Client: The target is a metal-sensitive transcriptional regulator, and the site is a helical surface where arginines and a lysine lie beside a histidine, an isoleucine, glycines and serines. How does a nanobody cover such a mixture of charged and uncharged ground?

The target sequence, possibly a single domain, is: MIADIRKRALHRTRILSGQLRGLEKMIENEDYCIDIITQSLAIQKSLGSLNKLLVENHLKTHVSEMFEEGGEQRDTAILELLKIYELSNNRG

The starting nanobody is: EVKLVESGGGLVQPGGSLRLSCAASGSTFSLLLMGWYRQTPGKQRDLVADITRQGETHYGDSVKGRFTISRDNTKNTVYLQMNSLKPEDTAVYYCYGVDADDVEYWGQGTQVTVSS

A model of the two together, with the target as the first chain:
């Protein structure tokens, strides 16, 4: 994993941990339900940002190497990208 | 735009204490994570500590038990209390923050020197 991407991914994971702890506290305190739902949606968005960062790393490392090798490696890289797209759509 | 300003660095004897501060200005309620990295010459920046808006903390292994990070969200300021300082803690300490759009901000750095 690219060192800068690894650092940024760890930062986002720490943010997610704090957001989940905050959501737990809001539920325990019986905060207004729309505020609780809004926090839950922010966590979902933060997970999306983490996934995007991990896809960026995959593109900059493995896919780049596979395209440089050409042939079957290039075709494999294309199939992996299509799989990532399919997985994103199937989560709704 | 978010701007981070460190203060509190300096020279201290081994076993001593320092407190670093980092104040954020600009869109300050968007900083979801604030903390500190440090760098010695010839080495990569190492995580010292960070803290979320909700108060969750994370520490590098070499500073656990000696350093304490805290945060005042009303002042948009992060603090690093450094106790039991050792010569190996000598470094430039950089404040950082991450906003809601996952943009990273870095301070200019403040020198901490632990020397007898």
């Amino acid at each position: 994993m690219i060192a800068d991407i690894r650092k940024r991914a760890l930062h986002r994971t720490r943010i997610l941990s704090g957001q989940l702890r905050g959501l737990e506290k809001m539920i325990e305190n019986e905060d207004y339900c729309i505020d609780i739902i809004t926090q839950s949606l922010a966590i979902q968005k933060s997970l999306g940002s983490l996934n995007k960062l991990l896809v960026e790393n995959h593109l900059k490392t493995h896919v780049s190497e596979m395209f440089e090798e050409g042939g079957e490696q290039r075709d494999t890289a294309i199939l992996e990208l299509l799989k990532i797209y399919e997985l994103s759509n199937n989560r709704g | 735009e978010v701007k981070l300003v460190e203060s509190g660095g300096g020279l201290v004897q081994p076993g001593g204490s320092l407190r670093l501060s980092c104040a954020a200005s600009g869109s300050t309620f968007s900083l979801l994570l604030m903390g500190w990295y440090r760098q010695t010459p010839g080495k990569q920046r190492d995580l010292v500590a960070d803290i979320t808006r909700q108060g969750e903390t994370h520490y590098g292994d070499s500073v656990k038990g000696r350093f304490t990070i805290s945060r005042d969200n009303t002042k948009n300021t992060v603090y690093l209390q450094m106790n039991s300082l050792k010569p190996e803690d000598t470094a430039v300490y950089y404040c950082y923050g991450v906003d809601a759009d996952d943009v990273e901000y870095w301070g200019q750095g403040t020198q901490v020197t632990v020397s007898s």

Consultant: The structures and outcomes here all come from computational prediction, judged at the interface, and none is measured. Numbering runs sequentially along each chain, without an antibody scheme.

At the start, the binder's Glu104 pairs with target Lys7, Asp102 with Arg12, Asp50 with Arg14, and Glu56 with Arg21. Its Leu33 and Val98 rest against target His11 and Ile15, while its Tyr37 and Tyr96 hydrogen-bond to His11. Each variant is compared with the working design, the best so far, and its swaps carry forward only if it ranks better.

Client: What happens with L33F and E104K?

Consultant: The pair ranks far worse. Leu33 in CDR1 lies against target His11 and Ile15, and Glu104 in CDR3 engages Lys7 and His11. The variant has no reliable placement. A lysine facing target Lys7 and Arg8 plausibly brings repulsion, though the bulkier phenylalanine could also contribute.

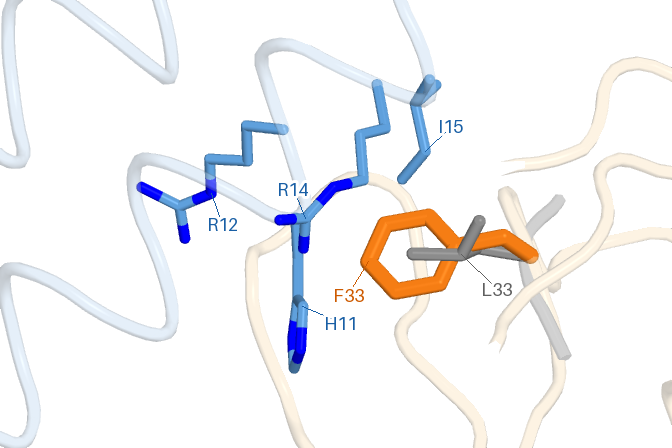
L33F overlaid on the earlier pose near target His11 and Ile15, with the old side chain gray, the new one orange and target residues blue. These views use one predicted model apiece and draw its polar contacts as dashes; the text goes by what most predictions agree on, which may be fewer bonds.

Client: And T52D, in CDR2?

Consultant: It scores below the working design. Thr52 sits against target Gly18, where the missing side chain exposes the helix backbone. The variant's position is uncertain, but a carboxylate may be costly to shield from water there.

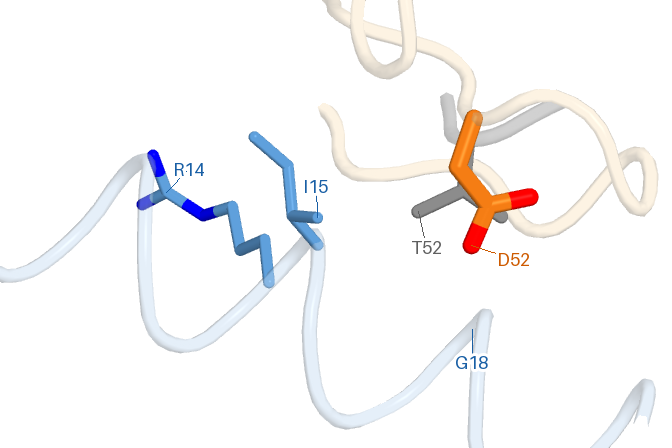
T52D beside target Arg14, Ile15 and Gly18.

Client: How about E56V with Y96F?

Consultant: These are expected to help, and both enter the working design. In CDR2, Val56 gives up glutamate's salt bridge to target Arg21 and hydrogen bonds to Ser17 and Gly18, and instead nestles against those residues. In CDR3, Phe96 stays against target His11 without tyrosine's hydrogen bond. Nonpolar contact may be worth more here than those polar bonds, but neither swap can be credited separately.

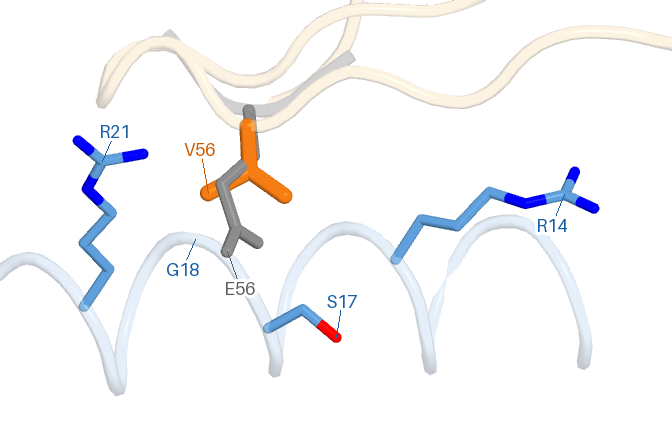
E56V with target Ser17, Gly18 and Arg21.

Client: What of F96Y plus A100P?

Consultant: That variant is inferior by the score. Phe96 leans on target His11, while Ala100 in CDR3 only grazes Arg12. No dependable pose emerges. Proline may constrain the loop, or the restored hydroxyl may be unwelcome.

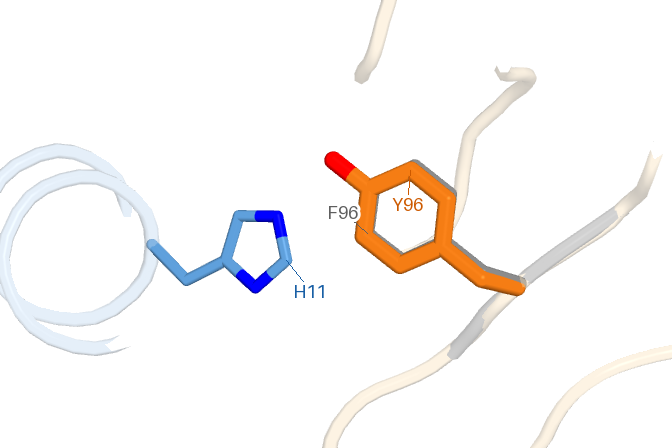
F96Y overlaid on the earlier pose beside target His11.

Client: What does D102I do?

Consultant: It is expected to hurt greatly. Asp102 in CDR3 forms salt bridges with target Arg8 and Arg12, and the isoleucine variant cannot be placed with confidence. Presumably this branched hydrocarbon offers too little in return for the lost pairing.

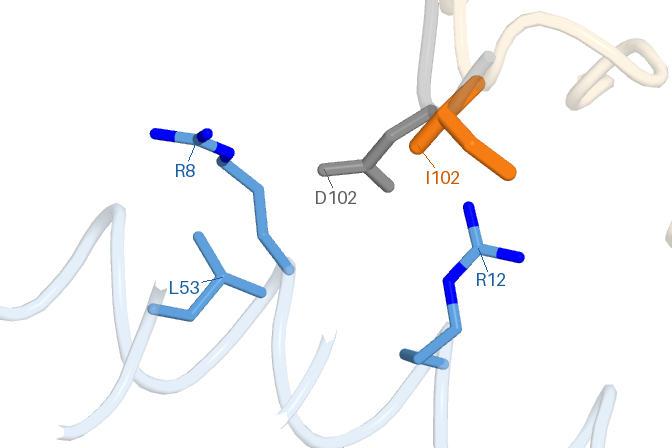
D102I overlaid on the earlier pose near target Arg8 and Arg12.

Client: And L33Y?

Consultant: This ranks worse. Leucine touches target His11 and Ile15, whereas tyrosine keeps only Ile15. The nanobody shifts, loosening CDR2 from target Gly18 and bringing its framework Gln44 and Leu47 against Lys7 and Arg14. The ring may be too large for leucine's space.

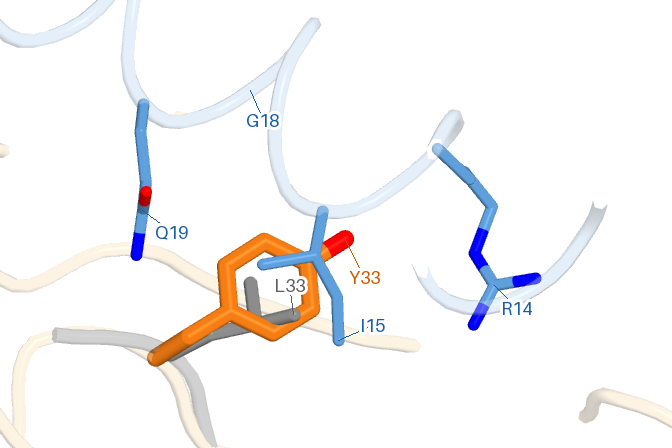
L33Y near target Arg14 and Ile15, with the old binder overlaid on the new pose.

Client: How do L32Y and L33M fare together?

Consultant: They score far below the working design. Both CDR1 leucines cover target Ile15, and Leu33 also reaches His11. With a ring and a flexible chain in their place, the prediction settles on no clear arrangement, so the cause remains open.

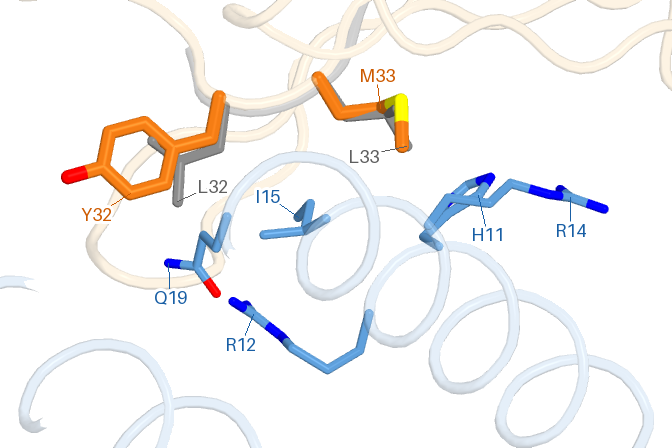
L32Y and L33M overlaid on the earlier pose around target His11 and Ile15.

Client: What about T52F with F96L?

Consultant: By the score, the result is far inferior, and its pose is unreliable. Phenylalanine may crowd target Gly18 where Thr52 fits, while leucine removes the flat ring that meets target His11. Either could be responsible.

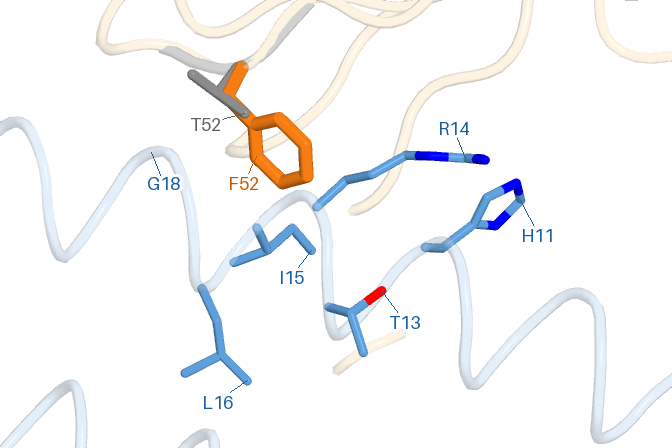
T52F overlaid on the earlier pose near target Arg14, Ile15 and Gly18.

Client: And Q54F?

Consultant: The swap is expected to hurt. Gln54 in CDR2 rests on target Gly18, and the variant has no trustworthy placement. A rigid ring may suit this spot less well than a flexible polar chain.

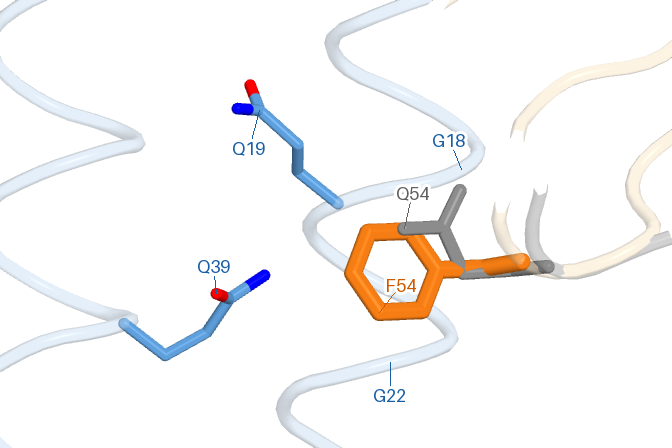
Q54F near target Gly18, Gln19 and Gly22.

Client: What comes of D102Y?

Consultant: It scores above the working design and is carried forward. Aspartate's salt bridges to target Arg8 and Arg12 disappear, but tyrosine spreads across Arg12, Ile15, Ser46 and Ser49 and hydrogen-bonds to Ser46. The binder's Leu33 also gains contact with target Arg14. Given the isoleucine result, the likely benefit is a broad ring with a polar tip, rather than hydrophobicity alone.

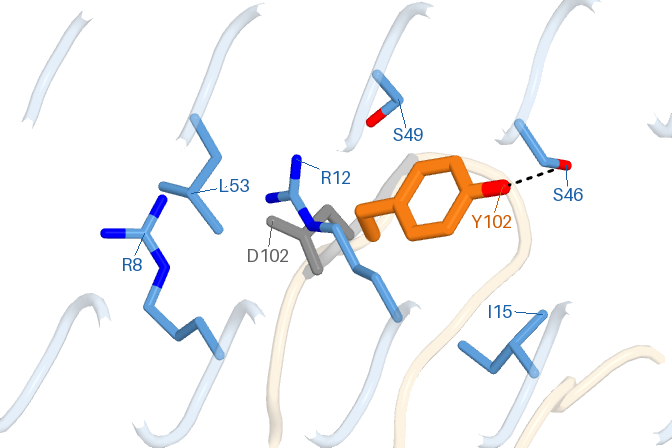
D102Y among target Arg12, Ile15, Ser46 and Ser49.

Client: How does T52N with E104R compare?

Consultant: It ranks far worse, with no convincing pose. Asparagine replaces the threonine against target Gly18, and arginine replaces the glutamate bonded to Lys7 and His11. Charge reversal is a reasonable suspect, although it again comes with another swap.

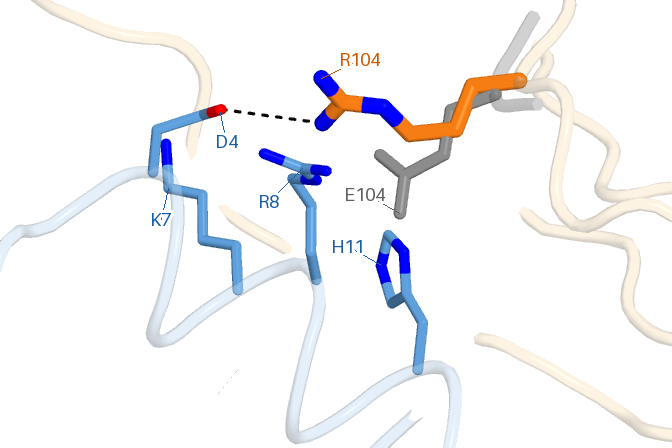
E104R near target Asp4, Lys7, Arg8 and His11.

Client: And F96Y with E104R?

Consultant: This combination is expected to hurt badly. Tyr96 touches target His11 much as phenylalanine does. Arg104 finds a salt bridge to target Asp4, but loses glutamate's bonds to Lys7 and His11 and sits close to the positive Arg8. That exchange looks unfavorable, though the tyrosine may share the blame.

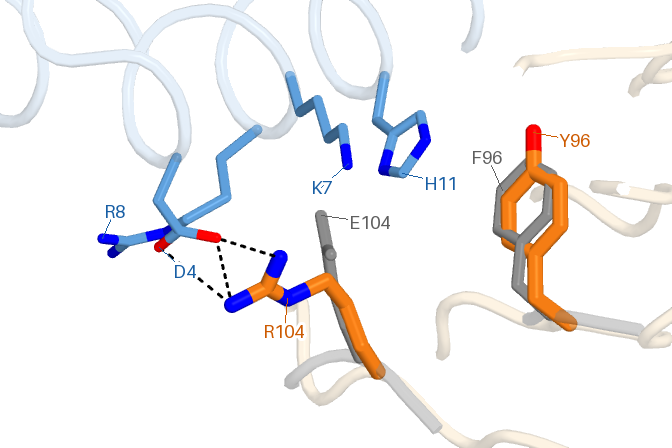
E104R and F96Y with target Asp4, Lys7, Arg8 and His11.

Client: What about T52D and Q54W?

Consultant: The variant is inferior by the score. Trp54 keeps glutamine's contact with target Gly18 and adds Gln19. Asp52, however, only brushes Gly18 and Arg14, forming no salt bridge. Since T52D alone also ranks worse, tryptophan's own effect is unclear.

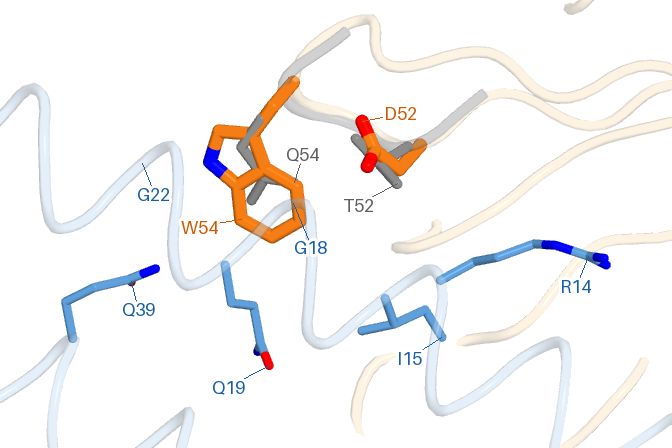
Q54W and T52D near target Arg14, Gly18 and Gln19.

Client: And L32E with T52A?

Consultant: Together they are superior by the score, so the working design takes both. Glu32 touches target Ile15 as leucine does, with no salt bridge, and Ala52 makes lighter contact with Gly18 than threonine. The contacts do not explain the gain. Extra negative charge may suit this basic surface, or alanine may relieve crowding.

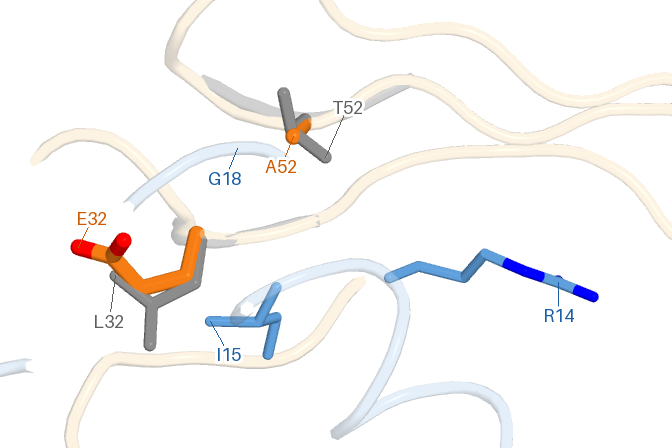
T52A and L32E near target Arg14, Ile15 and Gly18.

Client: What follows from A52L and Y102F?

Consultant: The design scores far below the working one. Leu52 presses on target Arg14 and Ile15, where alanine only skims the helix, and the binder's Val56 loses Ser17 and Gly18. Phe102 covers much the same surface as tyrosine but cannot hydrogen-bond to target Ser46. Wedging by leucine and the missing hydroxyl are both plausible causes.

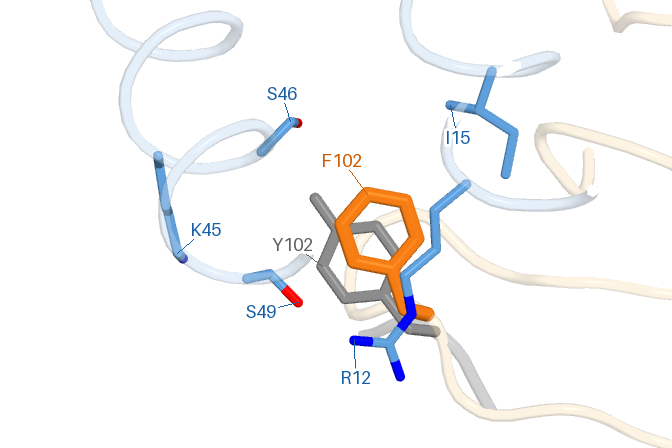
Y102F with target Arg12, Ile15, Ser46 and Ser49.

Client: How about H58Y?

Consultant: That swap alone ranks far worse. His58 in CDR2 lies against target Arg14 and hydrogen-bonds to it. The variant's placement is doubtful, but tyrosine's longer reach probably cannot reproduce the geometry of histidine's ring nitrogen.

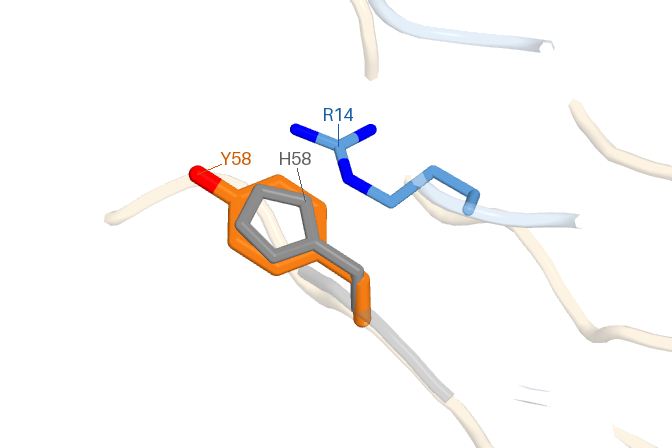
H58Y overlaid on the earlier pose beside target Arg14.

Client: And L33M with Y102H?

Consultant: They are far inferior by the score. Met33 keeps target Ile15 but trades His11 and Arg14 for Gly18. His102 leaves tyrosine's patch, including the bond to target Ser46, and meets Lys45. The nanobody shifts, and despite new hydrogen bonds to target Gln39, its Asp50 loses the salt bridge to Arg14. The original side chains may help hold it in register.

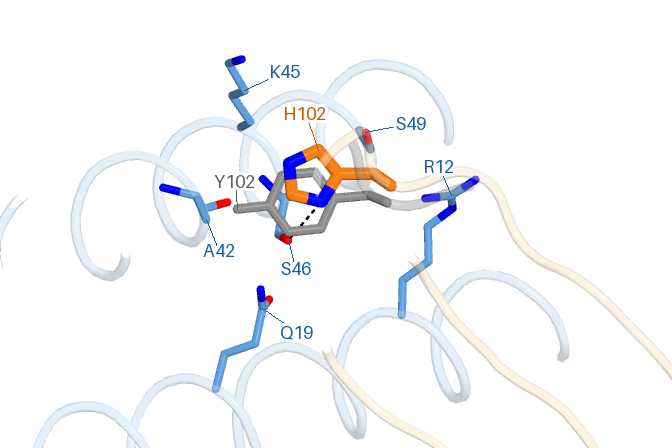
Y102H near target Arg12, Lys45 and Ser46, with the old binder overlaid on the new pose.

Client: What do E32I and Y102F give?

Consultant: They are expected to hurt substantially. Ile32 meets target Gln19 where glutamate meets Ile15, and Phe102 adds Leu16 but lacks the bond to Ser46. The pose moves, costing the binder's Leu33 and Tyr37 interactions with target His11. The added hydrophobic contact apparently does not compensate, and the effects of the swaps cannot be separated.

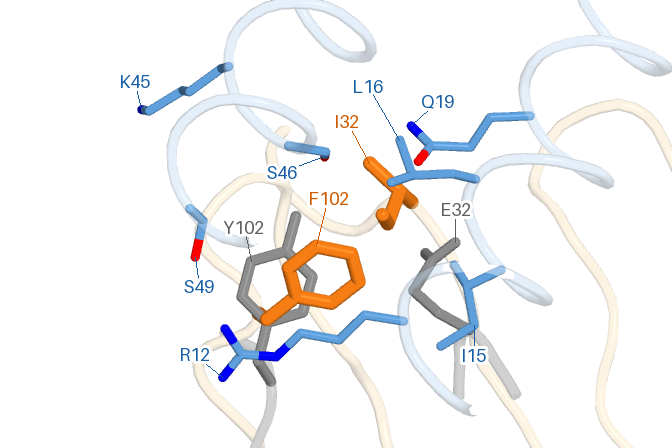
Y102F and E32I near target Ile15, Leu16, Gln19 and Ser46.

Client: Which design is best overall?

Consultant: The one carrying L32E, T52A, E56V, Y96F and D102Y. It ranks far better than the start, although its predicted interface is only moderately confident and real binding is unknown.

Its sequence is: EVKLVESGGGLVQPGGSLRLSCAASGSTFSLELMGWYRQTPGKQRDLVADIARQGVTHYGDSVKGRFTISRDNTKNTVYLQMNSLKPEDTAVYYCFGVDADYVEYWGQGTQVTVSS

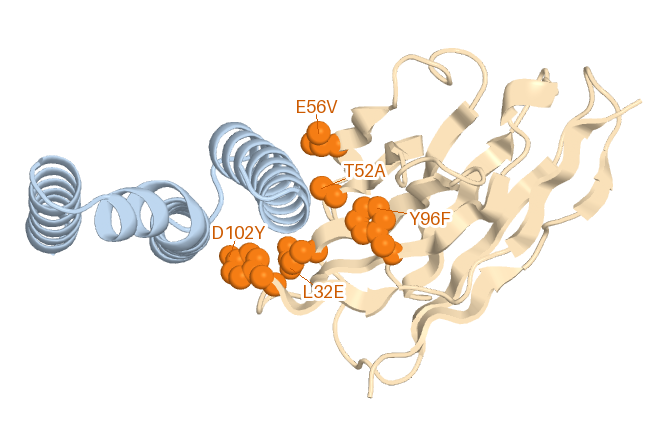
The whole final complex, with the target pale blue, the binder pale orange and side chains that differ from the start as orange spheres.

Client: So what does this target want from a binder?

Consultant: The predictions favor a close fit around target His11, Arg14 and Ile15. The binder supplies it through aliphatic Leu33 and Val98 and aromatic Tyr37 and Phe96, with Asp50 and His58 holding Arg14. Its Glu104 and Trp106 meet target Lys7. Tyrosine is the favored residue at binder position 102, where it covers Arg12 and Ile15 and bonds to Ser46. Near target Gly18, the preferred design has small Ala52, compact Val56 and flexible Gln54, and it places Glu32 by Ile15. Support for the new residues at 32, 52, 56 and 96 comes from paired swaps.

Single swaps argue against tyrosine at binder positions 33 and 58, aspartate at 52, phenylalanine at 54 and isoleucine at 102. Paired swaps suggest avoiding bulk at 52, positive charge at 104 and loss of the hydroxyl at 102. Even on this basic surface, the predictions favor giving up some salt bridges where a well-shaped side chain can cover the helix.